# Nanobody designs against a RelE/ParE family toxin

The target is a type II toxin-antitoxin system RelE/ParE family toxin from a Chloroflexota bacterium.

Target sequence: MSYRLGISSSAEREMRALSKDILQRIHQRISRLQEQPFAAGTRKLAGGSGYRVRVGDYRIIYVVDQADPAVTIVHVRHRREAYR

Starting nanobody, numbered sequentially along the chain: QVQLVESGGGLVQAGGSLRLSCAVSGRTSNIKAMGWFRQAPGKEREFVATINWSIGLTLYADSVKGRFTISRDTAKNMVFLQMNSLKIEDTALYYCAVGEGGDYWHTNAKRGYDYWGQGTQVTVSS

Co-folded model of the target and the binder:
């Protein structure tokens, strides 16, 4: 089953600021999340339906609605900023 | 309003290539995604490819992965579909679509796309 993919305005803005190399790697990871949002390397965030995966020094923060089904990319942040 | 005009369709032999173009005119400041969909006779309109307008993230239907490439020219408000290694089953009316909605870009023809072109016919012969 393939999830619908959404990208928040915040995530789009954050991704526009990334170098081409990092953006390409994040793009590939997002495509995998659409197919397997809970695959190895995902980590559930406290306090809700939020999840994260690592891509280099960055985190992709997303939510999953299994009933839709949908994956929404909420943030793409450097690891030092992910919890602030 | 937004208007969409597709071009580049035609008759091609199996194994051949075509490049579809879609020009967007009117109010273009709110484009969030553009996509290509297709409809063969007697079938539902199906997803082919989509591209997020601001960051260029692409998604493809499994049936076209590795053969088709969606691209965009944001300065000209155009989207393209390069179709290689065409098969008879790729024969369809191909539609360009624009989504202006919210936080989503979608693979579903019934959601997330607000304006549609009239379509351009692609016919693949043996």
């Amino acid at each position: 089953m393939s999830y619908r993919l959404g990208i928040s305005s915040s995530a789009e803005r954050e991704m526009r600021a990334l170098s081409k190399d990092i953006l390409q790697r994040i793009h590939q990871r997002i495509s995998r999340l659409q197919e397997q949002p809970f695959a190895a390397g995902t980590r559930k965030l406290a306090g809700g339906s939020g999840y994260r995966v690592r891509v280099g020094d960055y985190r992709i923060i997303y939510v999953v609605d299994q009933a839709d089904p949908a994956v929404t990319i909420v943030h793409v942040r450097h690891r030092r900023e992910a919890y602030r | 309003q937004v208007q969409l005009v597709e071009s580049g369709g035609g008759l091609v032999q199996a194994g051949g290539s075509l490049r579809l173009s879609c020009a967007v005119s009117g109010r273009t400041s709110n484009i969030k995604a553009m996509g290509w969909f297709r409809q063969a006779p007697g079938k539902e309109r199906e997803f082919v490819a989509t591209i997020n307008w601001s960051i260029g993230l692409t998604l493809y239907a499994d049936s076209v992965k590795g053969r088709f490439t969606i691209s965009r020219d944001t300065a000209k408000n155009m989207v393209f579909l390069q179709m290689n290694s065409l098969k008879i089953e790729d024969t369809a009316l191909y539609y360009c679509a624009v989504g202006e909605g919210g936080d989503y870009w979608h693979t579903n023809a019934k959601r997330g796309y607000d304006y549609w072109g009239q379509g351009t016919q692609v016919t693949v012969s043996s």

Every structure and effect on binding described here is a computational prediction, not a measurement.

## 1. T58S

The starting design is the current lead. It has no reliable pose on the target, so its CDR2 residue Thr58 has no assignable contacts. The T58S variant seems, by prediction, to bind about as strongly as the lead. Removing the methyl group leaves the pose unresolved.

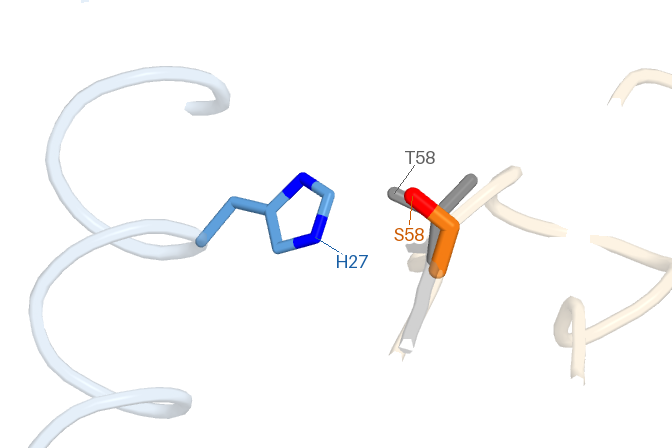
T58S near target His27, with the old side chain gray, the new one orange and target residues blue. Each close-up shows one of several predicted models, with close polar atoms joined by dashes; the text follows the consensus of the predictions, so the two can differ.

## 2. I55V/Y104V/W105I

This design shortens Ile55 in CDR2 and replaces the CDR3 aromatics Tyr104 and Trp105, none with known partners. Computed for I55V/Y104V/W105I: essentially unaltered binding. The pose stays uncertain, and the individual effects cannot be separated.

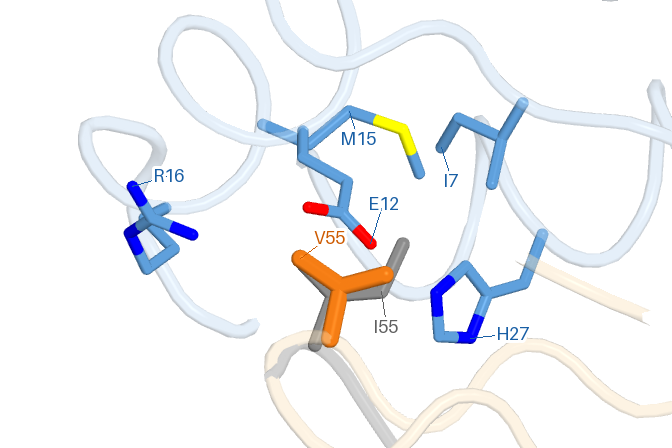
I55V with target Glu12, Met15 and Arg16.

## 3. I55M

Ile55, still unplaced, becomes a flexible methionine. When I55M is applied, predicted binding should persist about unchanged. No dependable pose emerges, though another sizeable hydrophobic residue appears acceptable here.

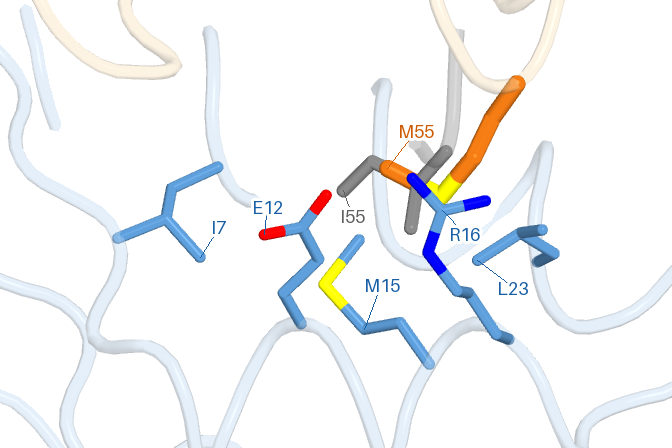
I55M with target Met15, Arg16 and Leu23.

## 4. I55N

The same isoleucine becomes a polar asparagine. Should I55N be adopted, the target is expected to be held more weakly. There are no trustworthy contacts to explain this, but the position may prefer a nonpolar side chain.

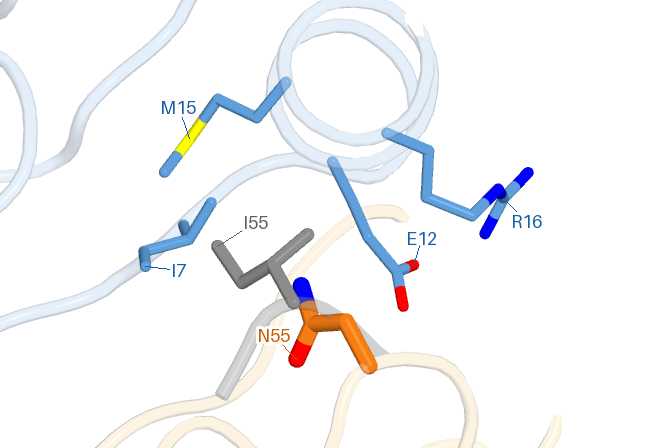
I55N with target Glu12, Met15 and Arg16.

## 5. H106T

His106 in CDR3, with no established partner, becomes threonine. In the H106T variant, the binder's modelled hold is about the same. Thr106 only grazes target Arg4, probably too lightly to matter.

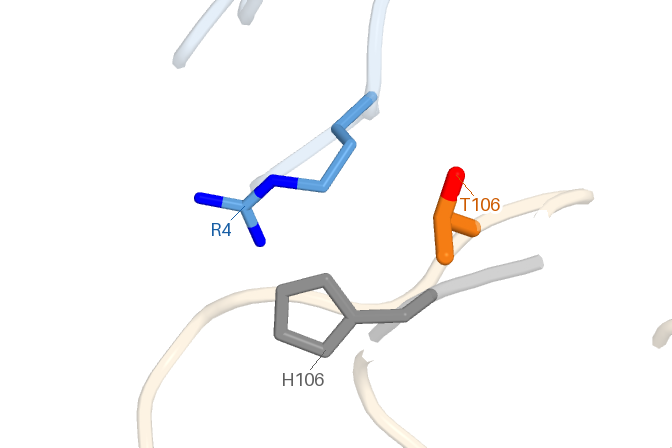
H106T with target Arg4.

## 6. I55A

The unplaced Ile55 is trimmed to a methyl group. Should the binder carry I55A, its predicted affinity falls. The pose remains unclear, but comparison with methionine and asparagine suggests that the position needs bulk as well as nonpolar character.

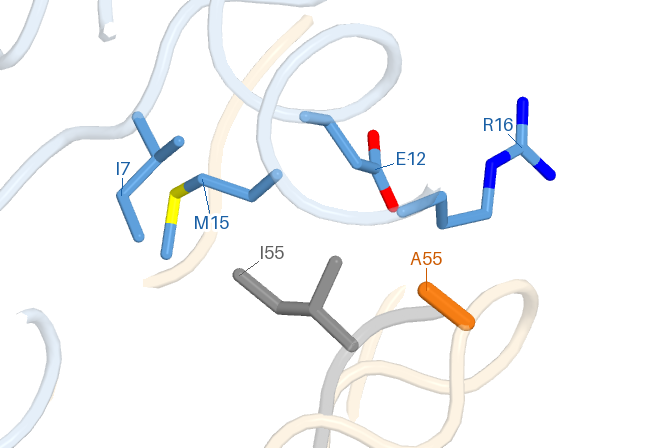
I55A with target Glu12, Met15 and Arg16.

## 7. K32N/L57G/L59F

Lys32 in CDR1 loses its charge, while in CDR2 Leu57 loses its side chain and Leu59 becomes aromatic. None has defined contacts. The K32N/L57G/L59F variant seems, by prediction, to bind less strongly than the current lead. With three changes and no settled pose, the cause is unknown.

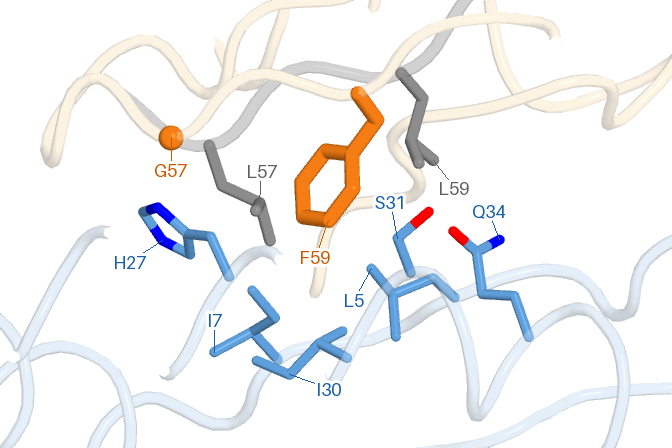
L57G and L59F with target Leu5, His27, Ile30 and Gln34.

## 8. I31T/K32R/Y104V

This design changes Ile31 and Lys32 in CDR1 and Tyr104 in CDR3, all without assigned partners. Computed for I31T/K32R/Y104V: tighter binding. It becomes the current lead.

A defined pose now appears. Arg32 forms a salt bridge with target Glu12, packs against it and hydrogen-bonds to the backbone of target Ile7. Val104 rests on target strand residues Gly6, Ser8 and Thr72, while Thr31 makes no consistent contact. Arginine's broad charged group can reach two partners, and valine suits strand packing, but no substitution can be credited alone.

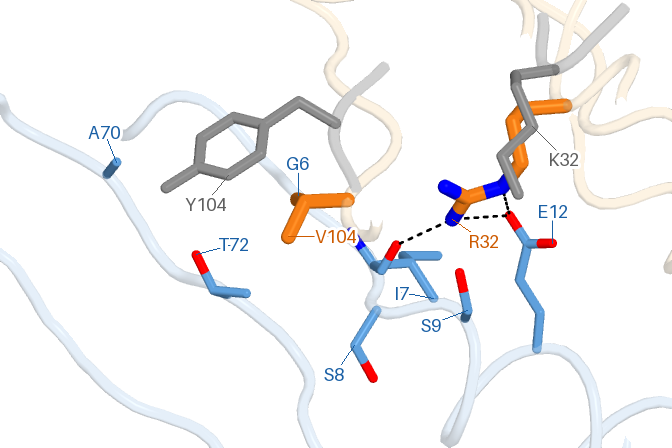
K32R and Y104V with target Gly6, Ile7, Ser8, Glu12 and Thr72.

## 9. I55K/G102S/D103L

In the current lead, Ile55 packs against Met15 and Arg16 on a target helix. The CDR3 residues Gly102 and Asp103 hydrogen-bond to target Ser9 through their backbones. When I55K/G102S/D103L is applied, predicted binding should weaken sharply.

The defined pose is lost. Lysine may be repelled by target Arg16, and the CDR3 changes may distort the backbone that meets Ser9. Any of the three could be responsible.

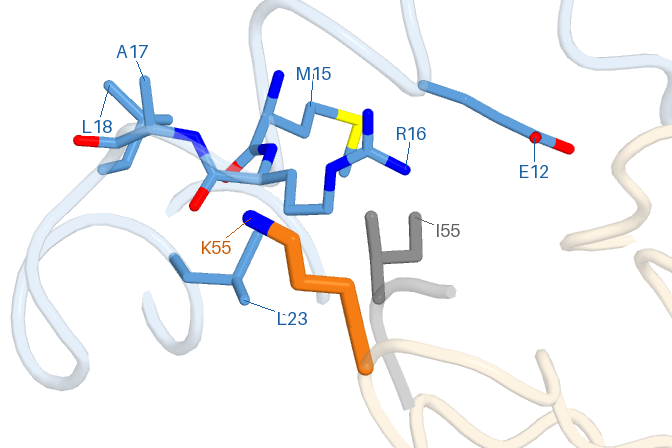
I55K laid onto the earlier design's pose, with target Glu12, Met15 and Arg16.

## 10. D103H

Asp103, whose backbone bonds to target Ser9, now changes alone. Should D103H be adopted, the target is expected to be held more weakly. The pose again becomes unreliable. Backbone contacts do not explain a side-chain preference, although the negative charge may help.

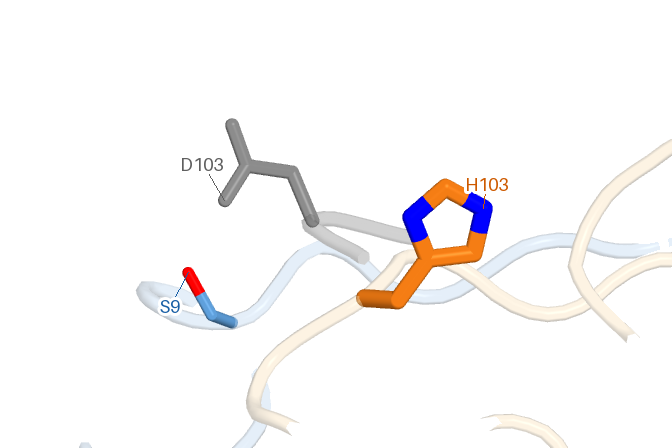
D103H with target Ser9.

## 11. T107L

Thr107 in CDR3 hydrogen-bonds to the backbone of target Leu5 through both its main chain and its hydroxyl. In the T107L variant, the binder's modelled hold is stronger, making this the current lead.

Leu107 keeps the main-chain bond and packs against target Leu5 and Ile7. Covering these hydrophobic side chains probably outweighs the lost hydroxyl bond.

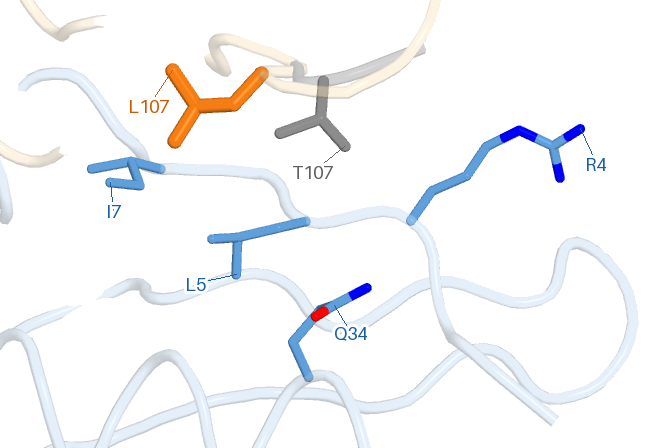
T107L with target Arg4, Leu5, Ile7 and Gln34.

## 12. W105I

Trp105 pairs backbone to backbone with target Ile7. Should the binder carry W105I, its predicted affinity rises, and the substitution joins the current lead.

Ile105 retains that bond and adds packing against Ile7. A compact, β-branched side chain likely fits this strand pairing better than an indole. The same substitution brought no evident gain in design 2, with different companions and no settled pose.

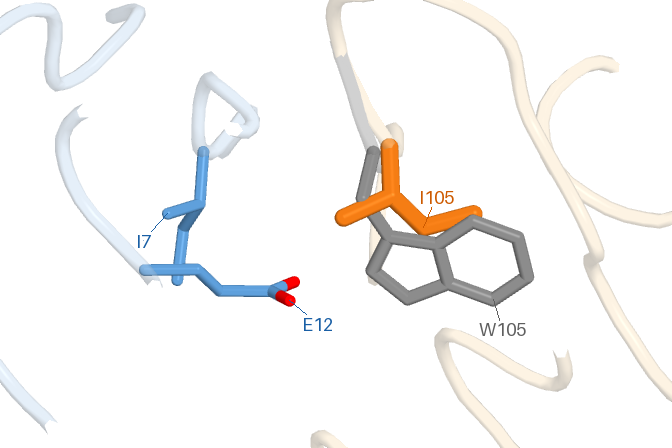
W105I with target Ile7 and Glu12.

## 13. D103E

Asp103 shares a backbone hydrogen bond with target Ser9, and glutamate lengthens it by one carbon. The D103E variant seems, by prediction, to bind about as strongly as the current lead, so aspartate stays.

Glu103 keeps the backbone bond and adds a side-chain bond to Ser9, without evident benefit. The contrast with histidine fits a preference for an acidic residue.

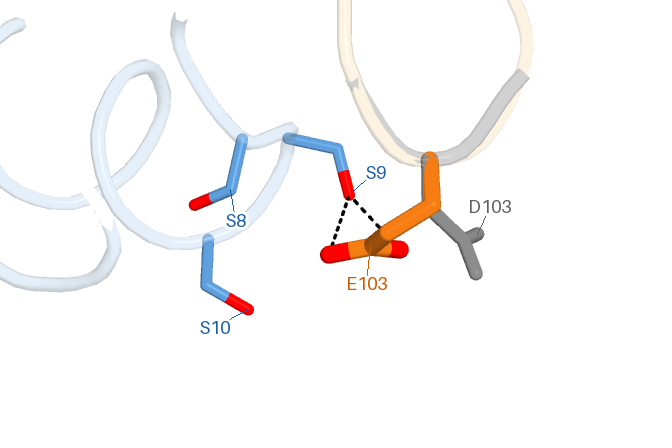
D103E with target Ser8, Ser9 and Ser10.

## 14. L57F/D103F/I105L

Leu57 packs against target helix residues His27 and Ile30. Asp103 bonds to the backbone of target Ser9, and Ile105 both bonds to and packs on target Ile7. Computed for L57F/D103F/I105L: weaker binding.

Phe57 keeps its partners and also reaches target Leu5. Both backbone bonds survive, but Leu105 no longer packs on Ile7. That loss or the missing charge at 103 could contribute, though neither is isolated.

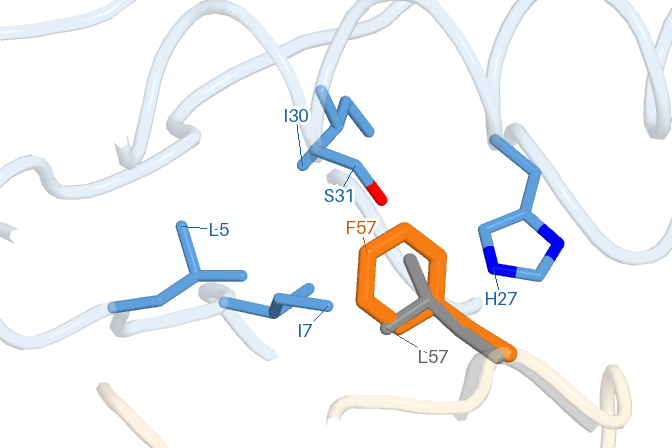
L57F with target Leu5, His27 and Ile30.

## 15. R32F

Arg32 forms a salt bridge with target Glu12, bonds to the Ile7 backbone and packs against Ser9 and Glu12. When R32F is applied, predicted binding should weaken.

Phe32 merely brushes Glu12, as its ring supplies neither charge nor hydrogen-bond donors. Binder Ser54 also loses its bond to target Arg16, and Ile105 its packing on Ile7, suggesting that Arg32 steadies the neighbouring loops.

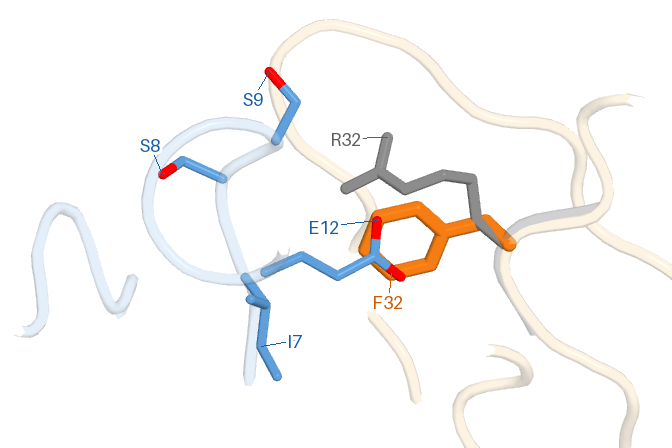
R32F with target Ile7, Ser9 and Glu12.

## 16. H106I

His106 makes only glancing contact with target Leu5 and Gly6. Should H106I be adopted, the target is expected to be held more tightly, and this design becomes the current lead.

Ile106 lightly touches target Arg4, Leu5 and Gly6, while binder Leu107 stops packing on Leu5. These contacts do not explain the gain. Isoleucine may favor an extended backbone, although threonine, also β-branched, did not help in the starting design.

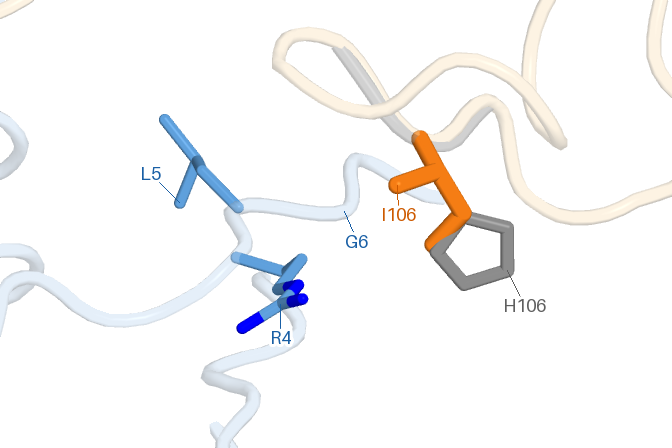
H106I with target Arg4, Leu5 and Gly6.

## The best design

The best design carries I31T/K32R/Y104V/W105I/H106I/T107L. It has a confidently modelled interface and is predicted to bind far better than the start.

Final sequence: QVQLVESGGGLVQAGGSLRLSCAVSGRTSNTRAMGWFRQAPGKEREFVATINWSIGLTLYADSVKGRFTISRDTAKNMVFLQMNSLKIEDTALYYCAVGEGGDVIILNAKRGYDYWGQGTQVTVSS

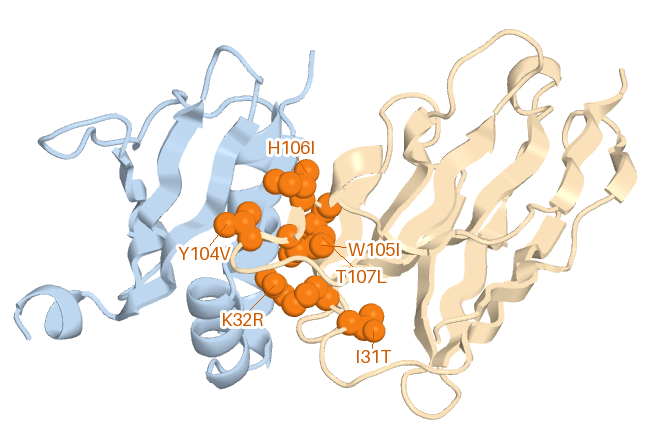
The final complex, with the target pale blue, the binder pale orange and side chains that differ from the start as orange spheres.

## What the target wants

The predictions favor a CDR3 that runs alongside the target's N-terminal strand, with binder residues 103, 105 and 107 bonding backbone to backbone with target Ser9, Ile7 and Leu5. They favor an acidic residue at 103, followed by aliphatic side chains: Val104, Ile105, Ile106 and Leu107.

Target Glu12 is the polar anchor, engaged by binder Arg32, Asn52 and Ser54. Position 55 appears to need a sizeable hydrophobic side chain against target Met15 and Arg16. Binder Leu57 covers target His27 and Ile30, and Leu59 covers Leu5.

Other modelled contacts are untested. Binder Asn108 bonds to the backbone of target Tyr3 and Leu5, and Ala109 packs on Arg4. Binder Lys65 and Arg111 form salt bridges with target Glu35 and Asp68 respectively, although Arg111 also lies near the like-charged Arg4.

The predictions argue against phenylalanine at 32, alanine or asparagine at 55, and histidine at 103. Lysine at 55, bulky hydrophobic residues at 103 and leucine at 105 are also suspect, but appear only in combinations.